Minibinder variants against an NlpC/P60 family protein

The target is a bacterial protein of the NlpC/P60 family.

Target sequence: MVGRSWLLGHADCWSLIRDYYRQEHGIALNDYSVEHEWWIDGKTRLYDDHWYEEGFREYQGPMRVGDMIMMQVSAPVTNHAGVYLGDGMMLHHLFGQLSQRYPYSGYFQERTVRVVRRKELL

Starting binder sequence: MTDVEHKRIALRAFLAYTQAWQNGDADALDKFKAFYEEQDKKFGLSEKVKYFYLDLFELFEHLQAN

Backbone model:
């Protein structure tokens, strides 16, 4: 995962998310083929259109480890996601050597569209 | 050029300058801001493209702080 170019290409970011849910929960998420910067003109809405079909749900109460954080990072639609790891940290892949644990604070909190939970973990 | 094409150029520059910063270039953000100024001077960027750059600067600053 580390060293991949993400720059808002679905495959790199989503690959990390898929690996997390497979490894930690035994849940298989679909794979999607998309171009780099698929989100840039606002017409393709990959995360926004598929999170429910993938088995994610809204929930009540505080964030838990394993929740998916959907974000707009310099984008007109959701183009980025991370997994909440607790203690104000998230697992995500931005680019290059910046993947892994990052603070879920400030910039990313301000750009969060939705936080969702696996239906298996409700 | 369209706003979308300008935004793609901004993203490619952002990636290049953040990688330069990760590789030890302490001036990378300043260089990225200079790149923006030259793009605006050359093309007369729209307000949407200018706000796009400003958000990328904010992201860059956030990455540097963490």
């Amino acid at each position: 995962m580390v060293g991949r170019s993400w720059l808002l290409g679905h495959a790199d970011c989503w690959s990390l998310i898929r690996d997390y849910y497979r490894q930690e929960h035994g849940i298989a998420l679909n794979d999607y083929s998309v171009e780099h910067e698929w989100w840039i003109d606002g017409k393709t809405r990959l995360y926004d259109d598929h999170w429910y079909e993938e088995g994610f749900r809204e929930y009540q109460g505080p964030m838990r480890v394993g929740d998916m954080i959907m974000m707009q990072v310099s984008a007109p639609v959701t183009n980025h996601a991370g997994v909440y790891l607790g203690d104000g940290m998230m697992l995500h892949h931005l680019f290059g050597q910046l993947s892994q644990r990052y603070p879920y604070s400030g910039y990313f909190q301000e750009r969060t569209v939705r936080v969702v939970r696996r239906k298996e973990l409700l | 050029m369209t706003d979308v094409e300008h935004k793609r150029i901004a993203l490619r520059a952002f990636l290049a300058y953040t990688q330069a910063w990760q590789n030890g270039d302490a001036d990378a953000l300043d260089k990225f801001k200079a790149f923006y100024e030259e793009q605006d001077k050359k093309f007369g960027l729209s307000e949407k493209v200018k706000y796009f750059y400003l958000d990328l600067f904010e992201l860059f600053e956030h990455l540097q702080a963490n």

All structures and binding outcomes here come from computation, not experiment.

1. Methionine in place of the binder's Asn66 is predicted to leave the stability of the complex about the same. The loop residue trades contact with target Pro103 for target Leu94 and Tyr102. Binder Leu59 gains target Val73, but binder Asp55 loses its hydrogen bonds to target Ser74 and Tyr107, so gains and losses may cancel. The starting design remains the current lead.

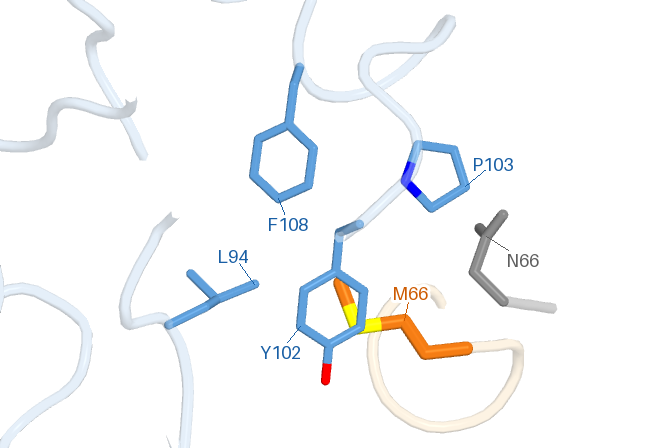
Methionine in place of Asn66 near target Leu94, Tyr102 and Pro103, with the old side chain gray, the new one orange and target residues blue. Each close-up shows one of several predicted models, with close polar atoms joined by dashes; a bond that most other predictions lack is treated as absent in the text.

2. Isoleucine in place of Phe52 is predicted to stabilize the complex greatly. This helix 3 residue gives up target Trp39 and stays against target Ser74, while binder Val4 and Leu56 reach target Ile40 and Ser74, respectively. A smaller side chain plausibly lets the neighboring binder surface settle closer. This variant becomes the current lead.

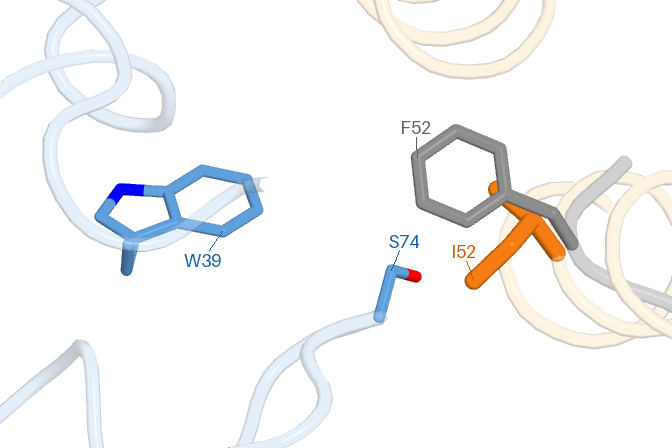
Isoleucine in place of Phe52, beside target Trp39 and Ser74.

3. Asparagine in place of Arg8, methionine in place of Leu11 and leucine in place of His62 are together predicted to destabilize the complex strongly. In helix 1, Met11 reaches target Phe95, but Asn8 cannot keep the salt bridge to target Glu37. In helix 3, position 62 lets go of target Tyr102, and Asp55 loses part of its hold on target Ser74. Any of these losses could contribute.

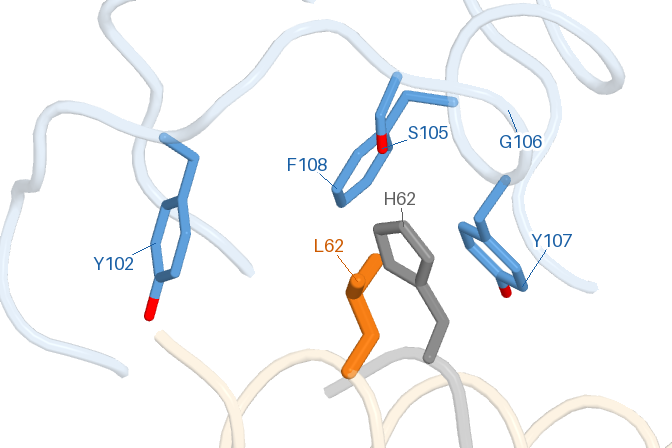
Leucine in place of His62, near target Tyr102, Tyr107 and Phe108.

4. With tyrosine in place of Leu15, tryptophan in place of Glu58 and tyrosine in place of His62, the prediction is a destabilized complex. Binder Tyr15 and Tyr62 hydrogen-bond to the target backbone at Leu8 and Pro103, respectively. Binder Trp58 still lies against target Tyr107 but has no charge to pair with target Arg111. The new contacts bring no net benefit, and the current lead stands.

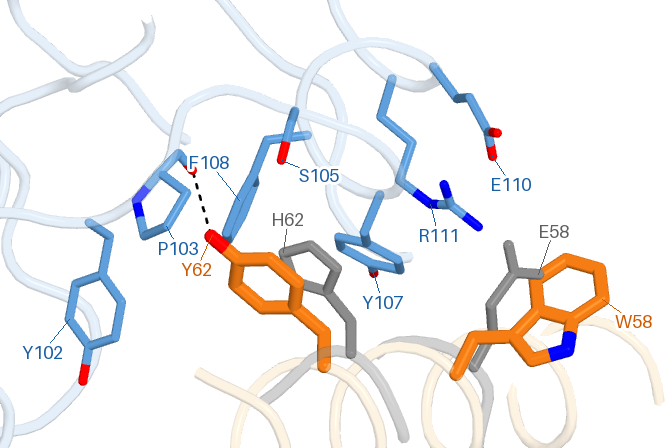
Tyrosine in place of His62 and tryptophan in place of Glu58, with target Pro103, Tyr107, Phe108 and Arg111.

5. This variant has histidine in place of Gln19, asparagine in place of Asp55 and glutamine in place of Glu58, and is predicted to destabilize the complex severely. No reliable bound arrangement emerges, so the new contacts are unknown. Both acids of helix 3 pair with target Arg111 in the current lead, making their neutralization a likely cause, though the helix 1 change cannot be excluded.

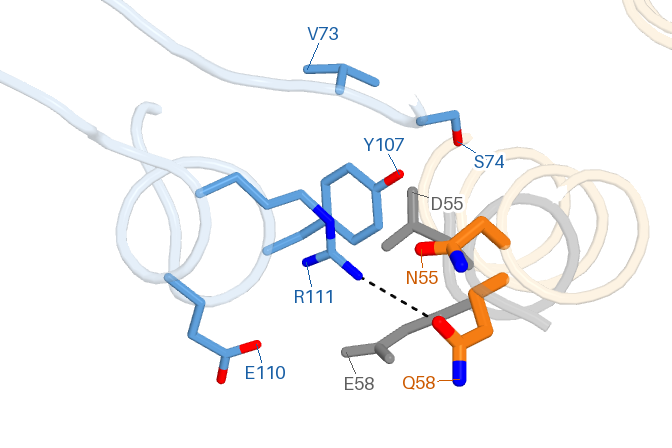
Asparagine in place of Asp55 and glutamine in place of Glu58, with target Ser74, Tyr107 and Arg111.

6. Phenylalanine in place of Leu15, histidine in place of Gln22 and phenylalanine in place of Leu59 give a large predicted destabilization. Binder position 15 moves from target Arg4 to target Trp6 and Phe95, while binder position 22 stays marginal. Binder Phe59 adds target Trp6, Val73 and Leu94, but binder Leu63 loses that same leucine. The added bulk may disturb an existing fit.

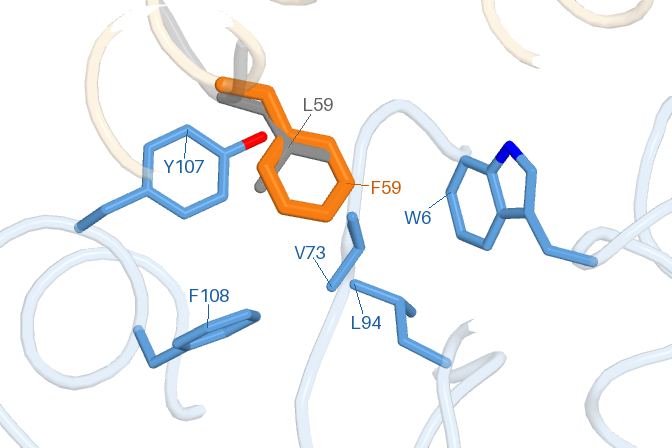
Phenylalanine in place of Leu59, among target Trp6, Val73, Leu94, Tyr107 and Phe108.

7. Phenylalanine in place of Lys7 is predicted to destabilize the complex sharply. Both side chains reach from helix 1 to target Ile40, but with the ring present, binder Val4 no longer does. A rigid aromatic group may fit less easily than a flexible chain, although this small contact difference hardly explains so large an effect.

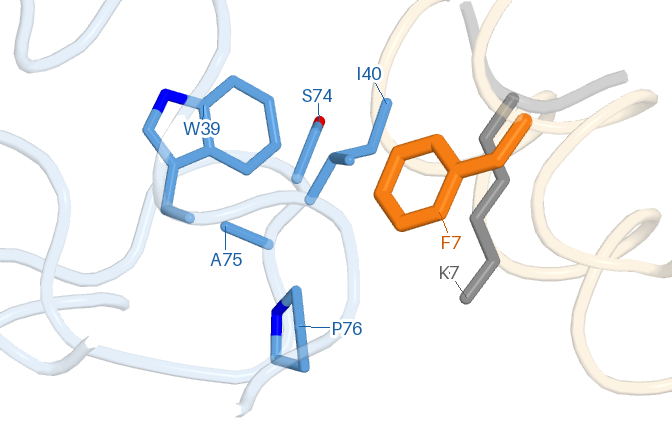
Phenylalanine in place of Lys7, near target Trp39 and Ile40.

8. Threonine in place of Leu11 makes no appreciable difference to predicted stability. Either residue only grazes the target around Trp39 and Ile40, so this helix 1 position seems to have little to lose here. Binder Arg12 gains packing against target Glu37, and binder Leu15 against target Trp6. The change is not kept.

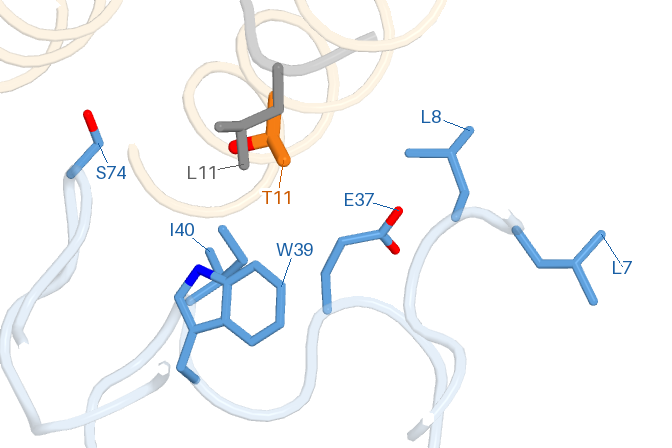
Threonine in place of Leu11, with target Glu37, Trp39 and Ile40.

9. Phenylalanine in place of Leu59, on its own, is predicted to destabilize the complex greatly. The ring keeps target Tyr107 and Phe108 and adds target Val73, yet binder Leu63 again parts from target Leu94. This hydrophobic site appears sized for leucine, and the change could be enough to account for variant 6.

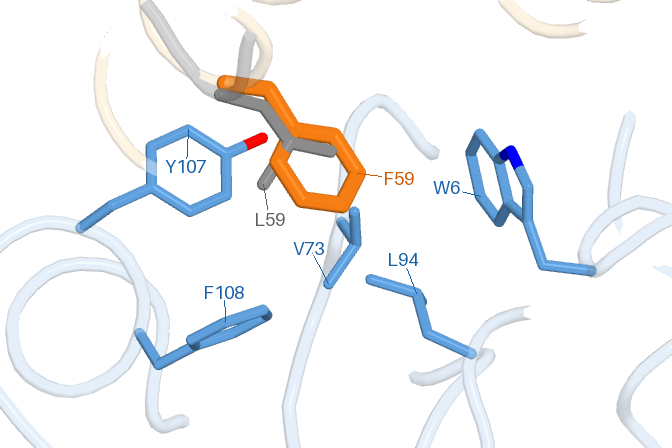
Phenylalanine in place of Leu59, beside target Val73, Leu94, Tyr107 and Phe108.

10. Tyrosine in place of His62 destabilizes the modelled complex. The residue retains target Tyr107 and Phe108 and exchanges contact with target Tyr102 for a hydrogen bond to the backbone of target Pro103. Histidine's more compact ring may suit this aromatic cluster better. The same exchange may contribute to the result of variant 4.

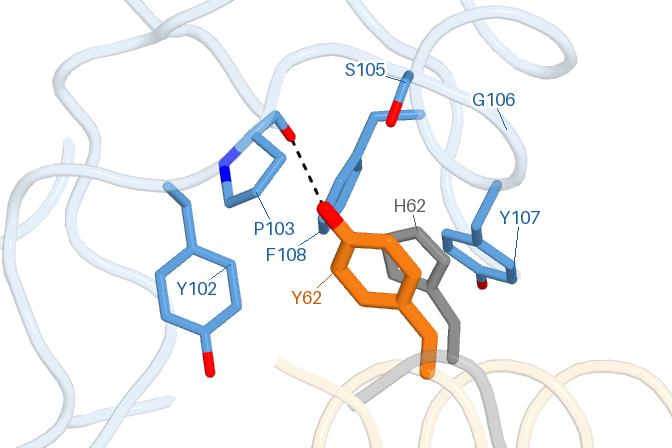
Tyrosine in place of His62, among target Tyr102, Pro103, Tyr107 and Phe108.

11. Glutamine in place of Leu56 is predicted to stabilize the complex. This helix 3 residue goes from resting against target Ser74 to merely brushing it. Binder Leu11 gains target Glu37, while binder Val4 and His62 lose target Ile40 and Tyr102, respectively. The contacts offer no clear explanation, though an amide may suit the surroundings of a polar serine. The variant is the new current lead, carrying Ile52 and Gln56.

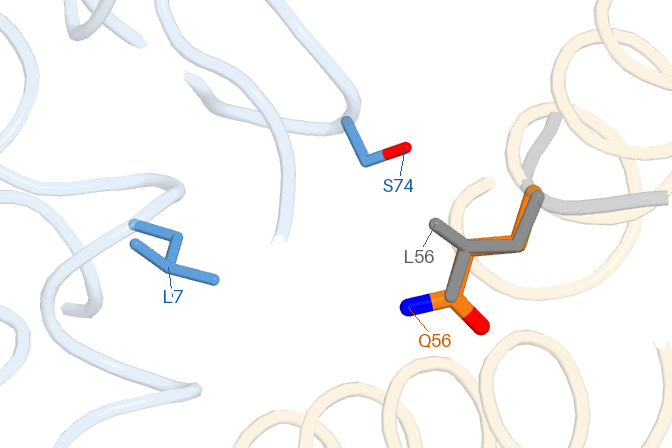
Glutamine in place of Leu56, with target Leu7 and Ser74.

12. For tryptophan in place of Ile52, the prediction is a strongly destabilized complex. The indole extends beyond target Ser74 to target Ile40, Ala75 and Pro76, but binder Asp55 loses its packing against that serine, and binder Leu11 leaves target Leu8. As in the comparison with phenylalanine, a large ring at position 52 seems to hinder its neighbors despite touching more of the target.

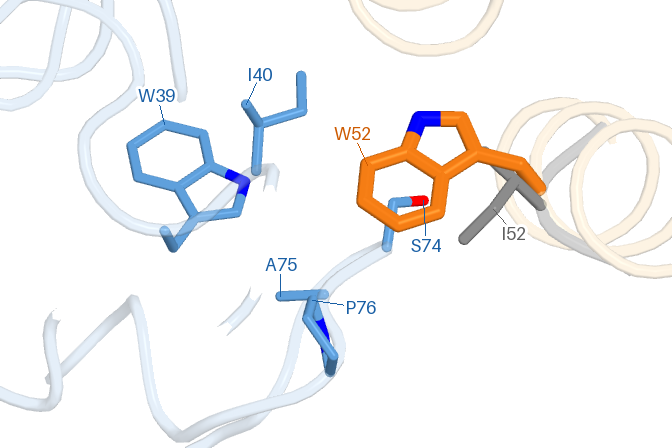
Tryptophan in place of Ile52, near target Ile40, Ser74, Ala75 and Pro76.

13. Methionine in place of Asn66, now on the lead with Ile52 and Gln56, is predicted to destabilize the complex. The asparagine skims target Tyr102 and Pro103, whereas methionine sits against the tyrosine, which does not explain the decline. The same change is neutral in variant 1, suggesting that its effect depends on the rest of the binder.

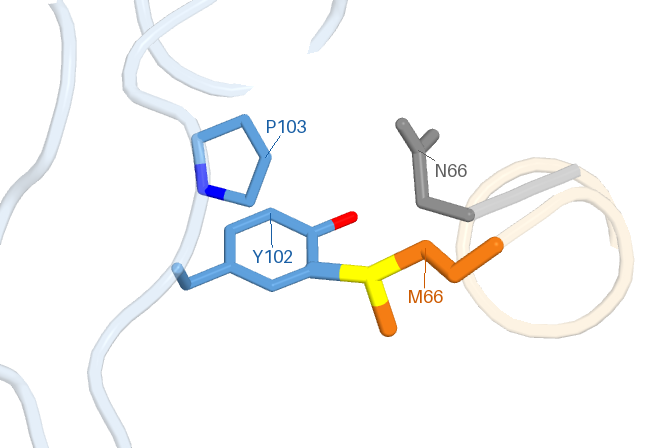
Methionine in place of Asn66, beside target Tyr102 and Pro103.

14. Leucine in place of Lys7, valine in place of Leu15 and isoleucine in place of Phe57 are together predicted to stabilize the complex. Binder Leu7 keeps target Ile40, binder Val15 touches target Gly96 as well as Phe95, and position 57 in helix 3 has no consistent partner before or after. Binder Thr18 and Gln22 gain hydrogen bonds to target Gln97, and binder Gln19 to the backbone of target Gly96. The shorter valine may let helix 1 approach this loop, but no change is isolated. All three pass into the current lead.

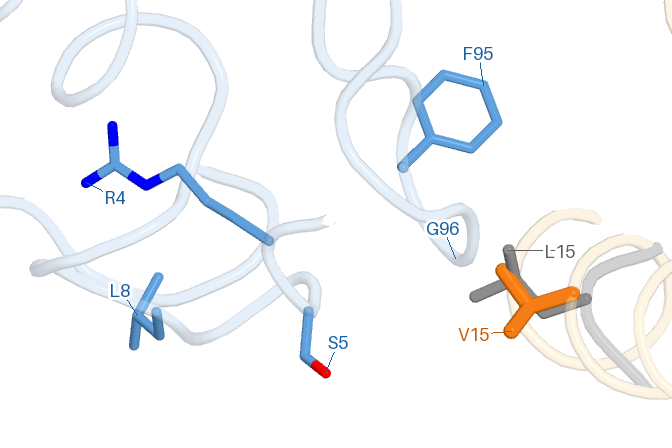
Valine in place of Leu15, near target Phe95 and Gly96.

15. Asparagine in place of Arg12, leucine in place of Thr18 and leucine in place of Gln56 bring a large predicted destabilization. Helix 1 loses the Arg12 salt bridge to target Glu37 and the Thr18 hydrogen bond to target Gln97. At binder position 56, packing replaces a backbone hydrogen bond to target Ser74. The binder also shifts, and its Leu11 and Phe14 leave target Phe95. The polar links may jointly set its orientation.

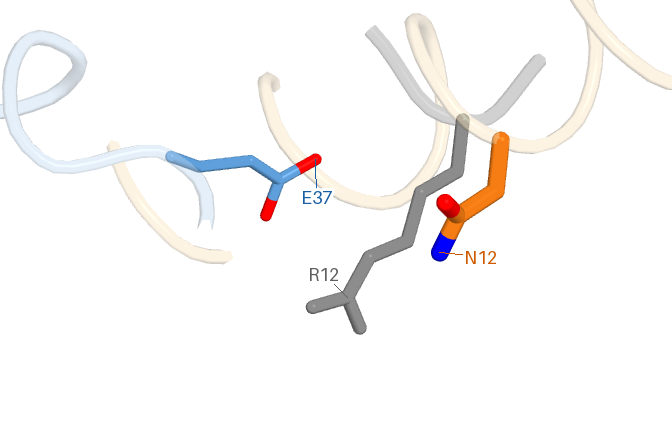
Asparagine in place of Arg12, with target Glu37.

16. Combining methionine in place of Leu11, alanine in place of Asp55 and leucine in place of Glu58 is predicted to destabilize the complex greatly. Binder Met11 adds target Ile40. Helix 3, however, forfeits its salt bridges to target Arg111 and the Asp55 hydrogen bonds to target Ser74 and Tyr107. As in variant 5, removing the acids is the likeliest cause.

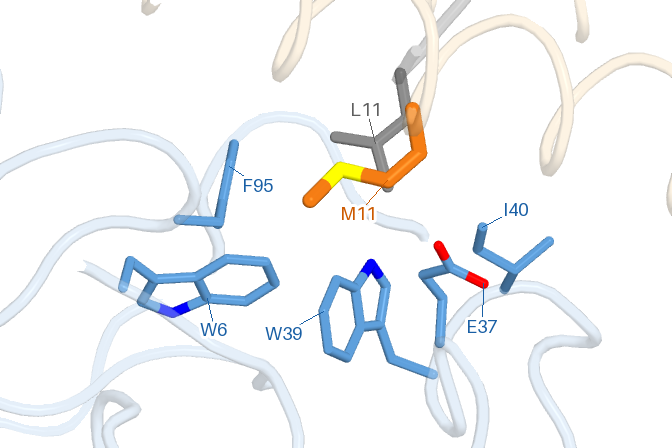
Methionine in place of Leu11, among target Glu37, Trp39, Ile40 and Phe95.

17. Serine in place of Gln19, glutamine in place of Glu58 and leucine in place of Asn66 destabilize the computed complex. Binder Ser19 no longer reaches the backbone of target Gly96, while binder Leu66 settles against target Tyr102 and Pro103. Binder Gln58 avoids the nearby like charge of target Glu110 but reduces the salt bridge with target Arg111 to a hydrogen bond. The polar losses may outweigh these gains.

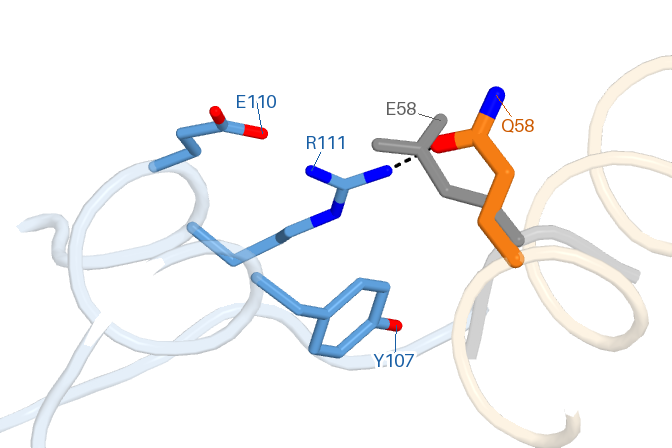
Glutamine in place of Glu58, beside target Tyr107, Glu110 and Arg111.

18. With phenylalanine in place of Leu11, threonine in place of Ile52 and alanine in place of Asp55, the complex is predicted to be severely destabilized. Binder Phe11 keeps leucine's partners, but binder Thr52 leaves target Ala75 and only grazes target Ser74. Binder Ala55 can form neither the aspartate's hydrogen bonds nor its salt bridge. Glu58 remains in the binder this time, which points toward Asp55 without isolating it.

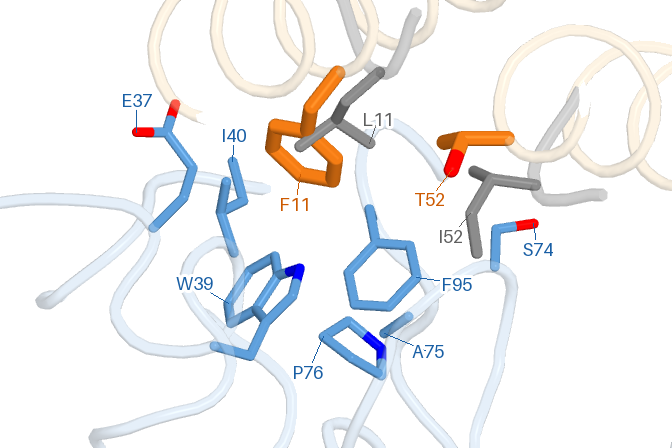
Phenylalanine in place of Leu11 and threonine in place of Ile52, with target Glu37, Trp39, Ser74, Ala75 and Phe95.

The best design overall is variant 14, predicted to form a far more stable complex than the starting binder. It carries Leu7, Val15, Ile52, Gln56 and Ile57.

Final binder sequence: MTDVEHLRIALRAFVAYTQAWQNGDADALDKFKAFYEEQDKKFGLSEKVKYIYLDQIELFEHLQAN

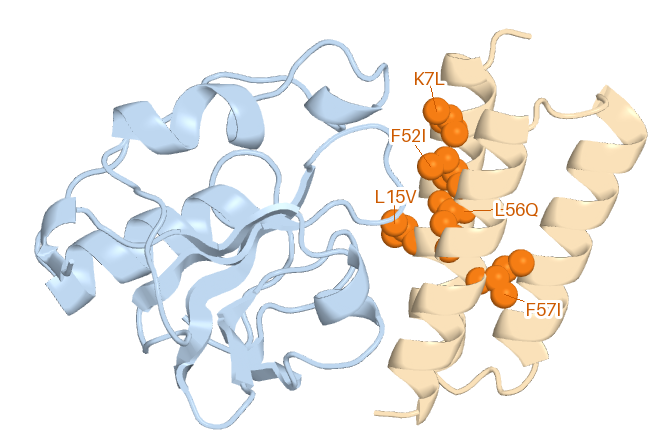
The whole final complex, with the target pale blue, the binder pale orange and side chains that differ from the start as orange spheres.

On binder helix 3, the predictions favor acids flanked by side chains of moderate size. Asp55 and Glu58 pair with target Arg111, and Asp55 also hydrogen-bonds to target Ser74 and Tyr107. Every variant lacking either acid fares worse, though always alongside other changes. Isoleucine suits binder position 52, and glutamine is preferred to leucine at 56. Binder Leu59, His62 and Leu63 cover the target patch formed by Leu94, Tyr102, Tyr107 and Phe108.

On helix 1, the favored design offers Arg8 and Arg12 to target Glu37. Its hydrophobic Leu7, Leu11, Phe14 and Val15 lie across target Trp39, Ile40 and Phe95, and its polar Thr18, Gln19 and Gln22 hydrogen-bond to the target loop at Gly96 and Gln97. Support for these choices comes mostly from modelled contacts and combined changes.

The predictions argue against removing the charged pairs, and against phenylalanine at binder positions 7, 52 or 59, tryptophan at 52 and tyrosine at 62. A hydrophobic residue at 66 shows no benefit. Against this target, a side chain that preserves its neighbors' contacts generally does better than a bulkier one that adds its own.